The site on acylphosphatase from Lactobacillaceae poses a mixed chemical problem: a binder has to cover greasy helical side chains bordered by positive charges, while also meeting loops rich in glycine and proline that offer backbone atoms and shallow surfaces. The binder here is a nanobody, and residues are numbered sequentially along each chain. All structures and binding changes are computed from predicted interfaces, and none is measured.

Target sequence: MITNEIIVHGLVQGVGFRFMTKLVADQLHVFGTVENLANGDVRIVAQADSETMTHFLTKIKASPSPSGHVETMQVRELTDVQPLHSFRVTG

Starting nanobody: EVKLVESGGGLVQPGGSLRLSCAASGSTSILYLMGWYRQTPGKQRDLVADILPEGDTEYGDSVKGRFTISRDNTKNTVYLQMNSLKPEDTAVYYCYGVLTTDRHYWGQGTQVTVSS

Predicted complex (target, then binder):
Amino acid sequence: MITNEIIVHGLVQGVGFRFMTKLVADQLHVFGTVENLANGDVRIVAQADSETMTHFLTKIKASPSPSGHVETMQVRELTDVQPLHSFRVTG
Amino acid sequence: EVKLVESGGGLVQPGGSLRLSCAASGSTSILYLMGWYRQTPGKQRDLVADILPEGDTEYGDSVKGRFTISRDNTKNTVYLQMNSLKPEDTAVYYCYGVLTTDRHYWGQGTQVTVSS
């Protein structure tokens, strides 16, 4: 199990991105959160095994919403994270 | 198979209001996401608003504060109340629904024209 913080930059707020990210996460059994940041980016926390994480990141990079566009993703591994059991839209 | 049918479009003067409706048929399950996109010629479809079954909403920046999305889960229907309409709101409005990540549906679109 890996836990990553993903900072997504692009046309990602006001375009359905967070709601579709949750749907993708639930389909793949990825746990975590997604929230809008004040600077226009989206922050995702994702917990999954390595193979699932790769699949999840690929889906997010391609934008899960029809009008969204991902310019960059910054991925950073988090340590000392307790196991999560759901994926939630928090902000 | 799921079909989305829009109604309520038309011609309205600036400052006026319209209410769009979209009913989903052919699904035994509530759609996960329902919403509205709009498109002007030569441009991509832009999100207007979307809504989850529990009522969480999202709006495009240009319509926030003027448009209100709502849904009736018992009728599998989504509504868009459009107030304070401007000429730049002129577009074809498409109903959009998502059942699963692989099952996305679009309505045929309804024209909204804001003009004096």

Round 1 changes E to Y at position 58, in CDR2. The glutamate hydrogen-bonds to the backbone of target G14, V15 and G16 and lies against G14 and F19. Predicted engagement of the target wanes sharply. The variant has no reliable pose, though a rigid ring may fit poorly beside this loop. The starting design remains the running best.

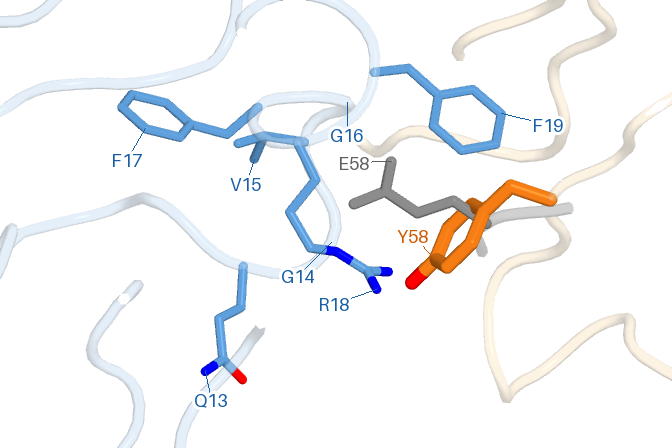
E to Y at position 58 near target G14, V15, G16 and F19, with the old side chain gray, the new one orange and target residues blue. Here and below, any dashes link polar atoms that lie close in one sampled model; only those that persist from model to model count as bonds in the text.

Round 2 changes Y to S at position 32 (CDR1) and T to V at position 101 (CDR3). Y32 touches target L23 and hydrogen-bonds to the F19 backbone, while T101 touches target L23, V24 and Q27 and hydrogen-bonds to Q27. The predicted consequence is strengthened binding, and both mutations are kept. S32 retains only L23, and V101 keeps all three neighbours, bonding to Q27 through its backbone. Replacing a hydroxyl with a methyl plausibly suits this greasy patch, but neither mutation is isolated.

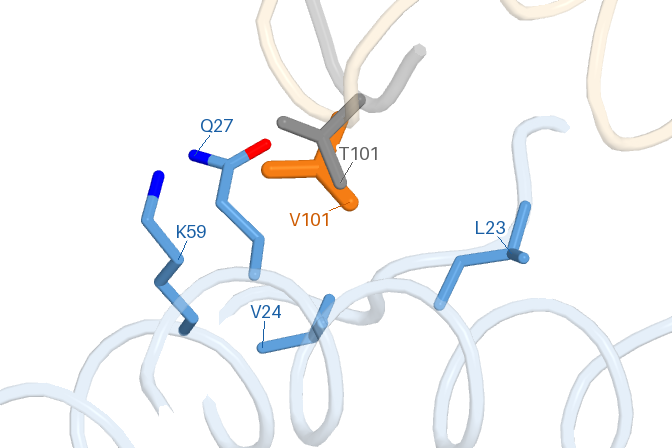
T to V at position 101, with target L23, V24, Q27 and K59.

Round 3 changes E to L at position 58. In the running best, the glutamate forms a salt bridge with target R18 and touches F19. With leucine in place, predicted binding is stronger, and the mutation is carried forward. L58 rests against R18 and F19, and framework Y37 and L47 gain hydrogen bonds to the backbone of target V15 and G14, respectively. Nonpolar packing and a better-seated framework apparently outweigh the lost salt bridge.

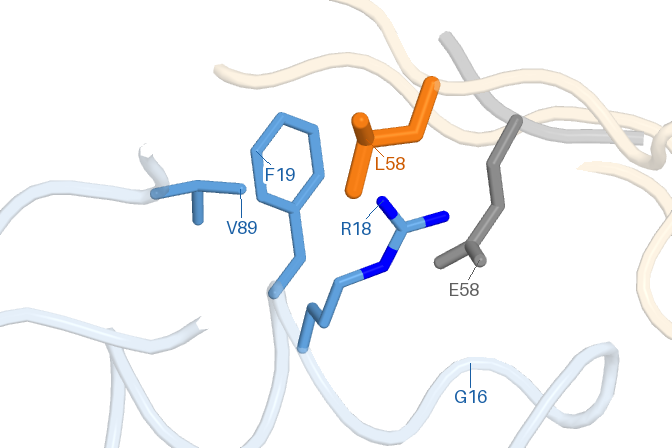
E to L at position 58, with target G16, R18, F19 and V89.

Round 4 changes V to L at position 101 and D to Y at position 102. V101 contacts target L23, V24 and Q27, and D102 forms a salt bridge with target K59. The predicted effect is much weaker binding, so neither is kept. L101 loses L23, and Y102 touches and hydrogen-bonds to K59 without pairing its charge. Either loss could be responsible.

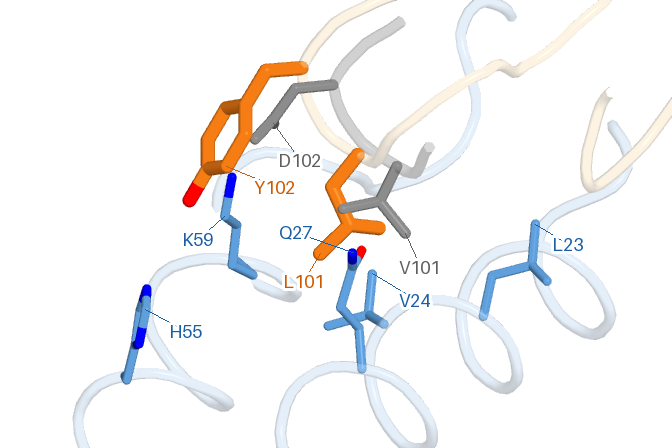
V to L at position 101 and D to Y at position 102, with target L23, V24, Q27 and K59.

Round 5 changes L to G at position 52 and Y to F at position 96. L52 lies against target F19 and K22, and Y96 against target P66. Next to the running best, the variant is predicted to bind far worse and is dropped. No dependable pose emerges. Removing the whole leucine side chain could expose F19, but the lost tyrosine hydroxyl may also matter.

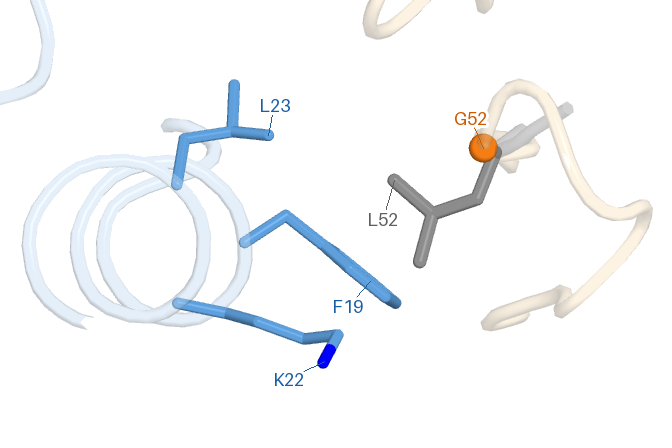
L to G at position 52, with target F19, K22 and L23.

Round 6 changes T to R at position 57, a CDR2 residue that only grazes target F19. In this binder, the mutation boosts predicted binding and joins the running best. The arginine also just brushes F19, while binder S32 regains a contact with target L23 that lapsed in round 3. These contacts do not clearly explain the gain.

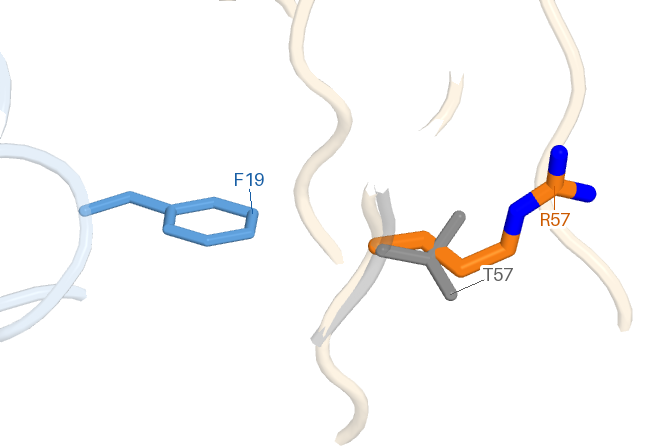
T to R at position 57, with target F19.

Round 7 changes S to I at position 32 and H to F at position 104. S32 touches target L23, and H104, in CDR3, skims target M20 and P64. Modelled engagement falls steeply, and the pair is discarded. I32 keeps L23 and F104 meets M20 and P66, but binder R45 loses its backbone hydrogen bond to target S67 and binder V98 leaves L23. Added bulk at either position may shift the nanobody.

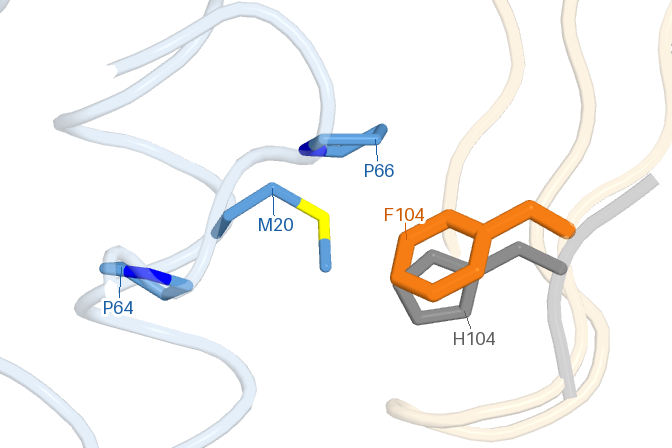
H to F at position 104, with target M20, P64 and P66.

Round 8 changes S to F at position 29, a CDR1 residue with no steady target contact. The computed consequence is greatly weakened binding, and the running best stands. The variant cannot be placed with confidence, and contacts offer no explanation.

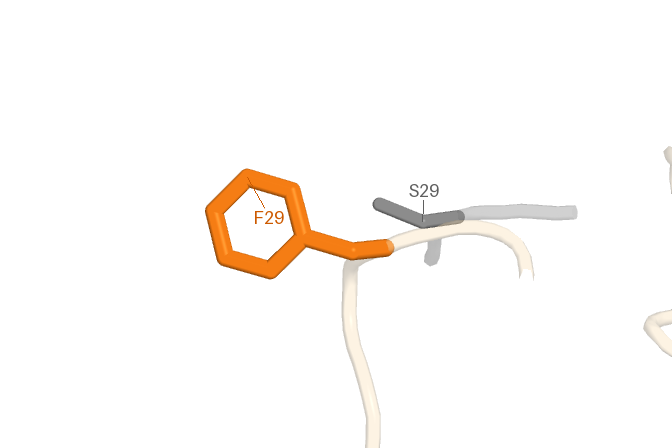
S to F at position 29, with no target residue close enough to be drawn.

Round 9 changes Y to R at position 96, where the tyrosine rests on target P66. With arginine in place, predicted binding is much weaker, so the tyrosine stays. R96 touches target M20 instead, and the R45 bond to target S67 disappears. A flexible, charged chain is probably a poor substitute for this ring against proline.

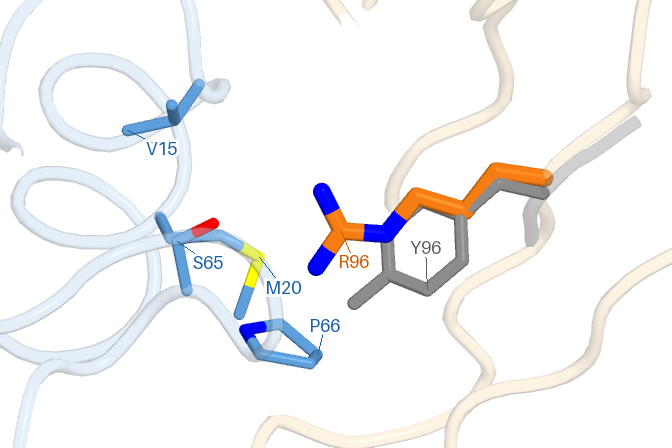
Y to R at position 96, with target V15, M20, S65 and P66.

Round 10 changes L to S at position 58. The leucine now contacts target R18, F19 and V89. Binding is expected to get far weaker, and leucine is retained. S58 reaches only F19, and the framework hydrogen bonds to target G14 and V15 are lost. Serine seems too small to fill this space.

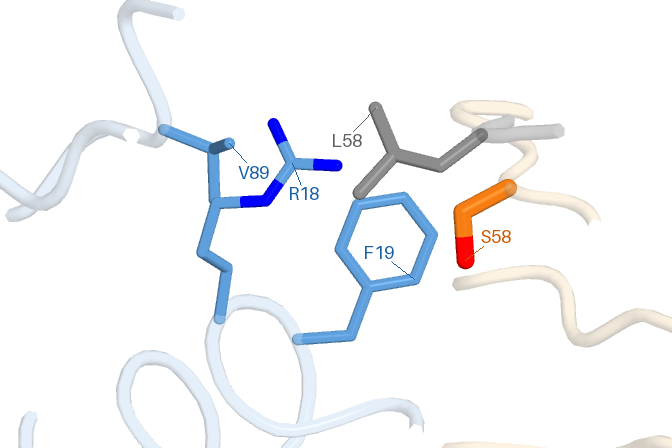
L to S at position 58, with target R18, F19 and V89.

Round 11 changes H to Y at position 104, where histidine lightly touches target M20 and P64. Next to the running best, the variant is predicted to bind far worse and is set aside. Y104 contacts M20 and P66 and hydrogen-bonds to the P64 backbone, yet binder Y96 loses P66 and R45 loses target S67. As with phenylalanine in round 7, a larger ring appears to gain local contacts while unsettling established ones.

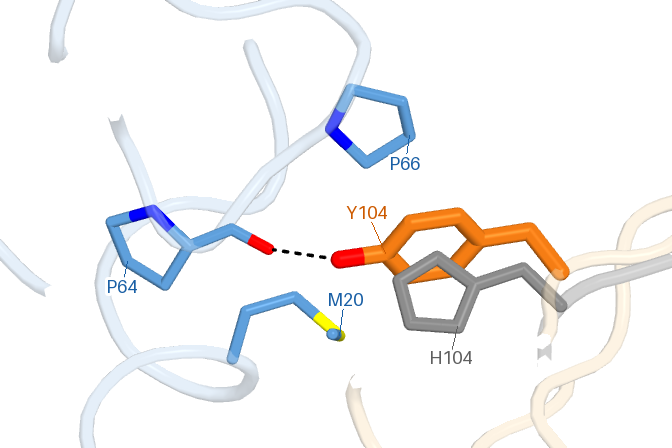
H to Y at position 104, with target M20, P64 and P66.

Round 12 changes L to W at position 58, again replacing the residue against target R18, F19 and V89. In this binder, the mutation strongly reduces predicted binding and is not kept. W58 touches G14 and F19 but misses R18 and V89, and the framework bonds to target V15 and S67 vanish. Together with tyrosine and serine, this suggests that the space suits a medium-sized aliphatic side chain.

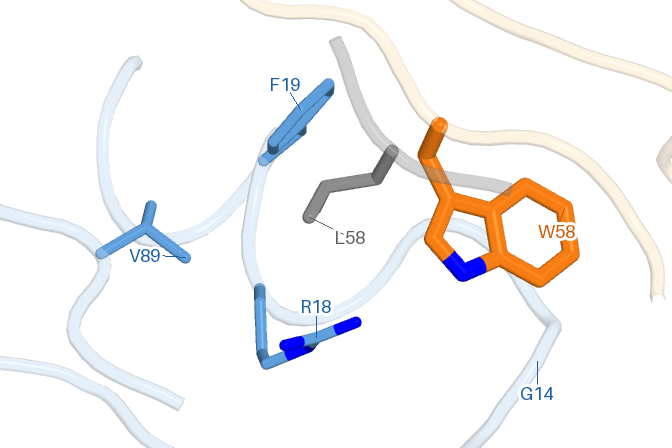
L to W at position 58, with target G14, R18, F19 and V89.

Round 13 changes D to I at both positions 50 and 56, in CDR2. D50 lies against target F19, which D56 only grazes. Computed engagement drops sharply, and both aspartates stay. The pose is too uncertain to assign contacts, and the two mutations cannot be separated.

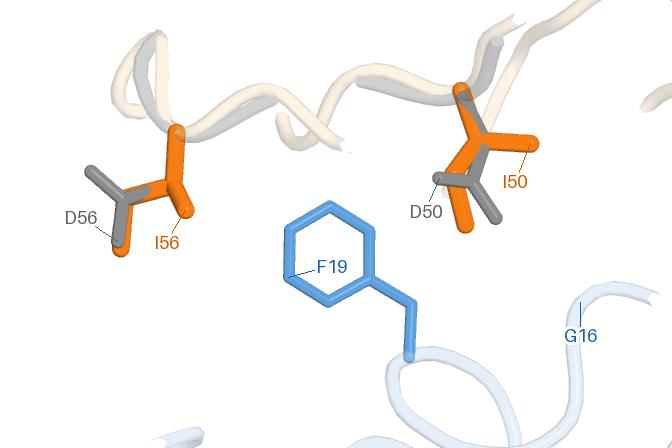
D to I at positions 50 and 56, with the variant laid onto the earlier design's pose beside target G16 and F19.

Round 14 changes S to L at position 32 and D to M at position 50, residues that touch target L23 and F19, respectively. The predicted consequence is much weaker binding, and the running best is unchanged. L32 adds target Q27 and M50 adds target M20, but the framework hydrogen bonds to target G14, V15 and S67 all disappear. One or both larger side chains may pry the framework off these loops.

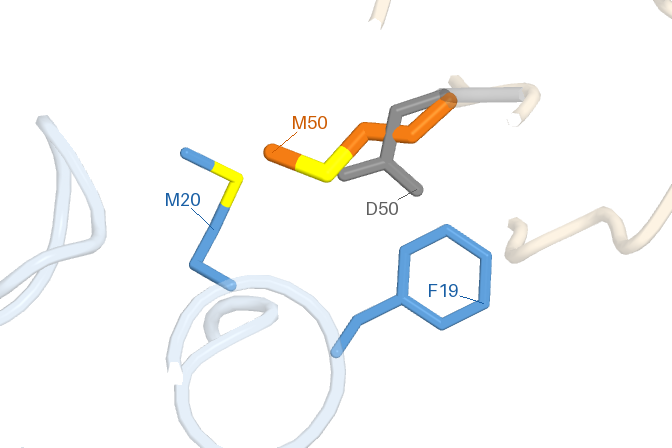
D to M at position 50, with the old binder laid onto the new pose beside target F19 and M20.

Round 15 changes S to F at position 29 and P to S at position 53. Neither original residue contacts the target steadily. With both mutations in place, predicted binding is stronger, and the pair is carried forward. The new residues also lack steady contacts, while binder D56 settles against target F19 and binder L33 leaves target M20. Since F29 alone fares badly on the same background, S53 makes the difference in its presence, perhaps by relaxing CDR2. S53 is not tested alone.

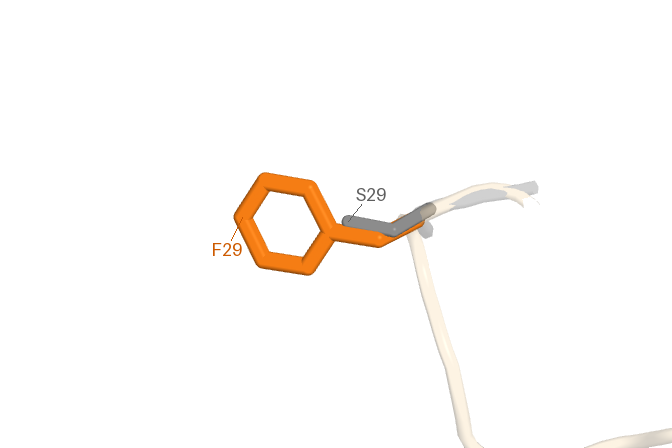
S to F at position 29, with no target residue near enough to appear.

Round 16 changes Y to I at position 96 and V to Y at position 98. Y96 contacts target P66, and V98 contacts target M20 and L23. The computed effect is far weaker binding, and neither is kept. I96 has no steady contact, Y98 trades L23 for P66, and binder E54 comes near the like-charged target D26. Framework contacts with target L11, G16 and S67 are also lost, suggesting a shifted interface that either mutation could cause.

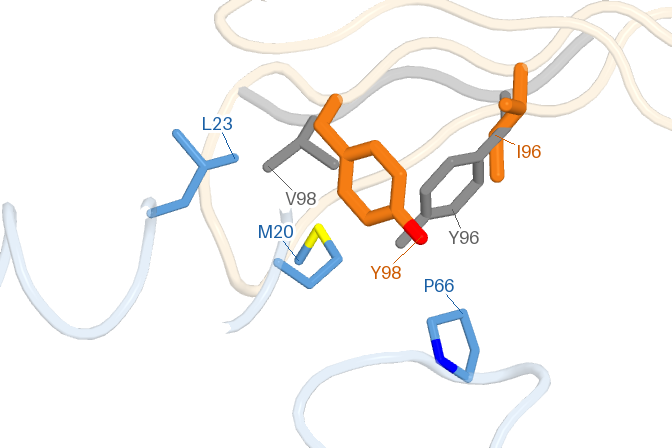
V to Y at position 98 and Y to I at position 96, with target M20, L23 and P66.

The best design overall comes from round 15 and carries F29, S32, S53, R57, L58 and V101. It has a confidently modelled interface and is predicted to bind far better than the start.

Final nanobody: EVKLVESGGGLVQPGGSLRLSCAASGSTFILSLMGWYRQTPGKQRDLVADILSEGDRLYGDSVKGRFTISRDNTKNTVYLQMNSLKPEDTAVYYCYGVLTVDRHYWGQGTQVTVSS

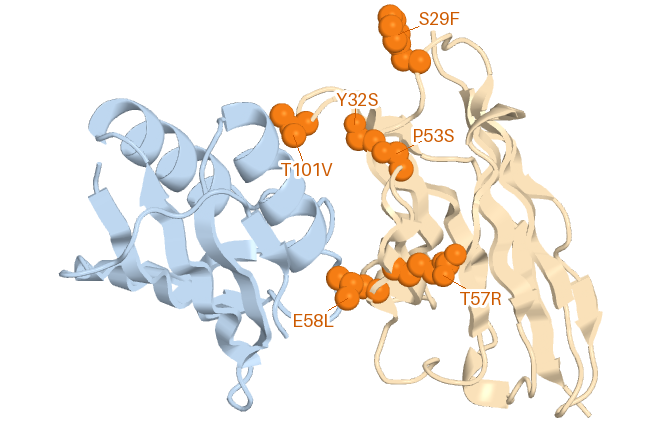
The whole final complex, with the target pale blue, the binder pale orange and side chains that differ from the start as orange spheres.

Against this target, the predictions favor compact nonpolar side chains over the helical patch: binder L33 and L52 on target F19 and L23, V98 on M20 and L23, and V101 on L23, V24 and Q27. The clearest preference is at binder position 58, where leucine against target R18 and F19 outperforms charged, small and aromatic alternatives. Binder Y96 and W106 supply rings for target P66, and framework L47, Y37 and R45 hydrogen-bond to target G14, V15 and S67.

On evidence from paired mutations only, the predictions also favor serine at binder position 32, aspartates at 50 and 56 beside target F19, and D102 opposite target K59. They disfavor larger rings at position 104, arginine at 96, and added bulk that gains local contacts at the cost of the framework's hydrogen bonds.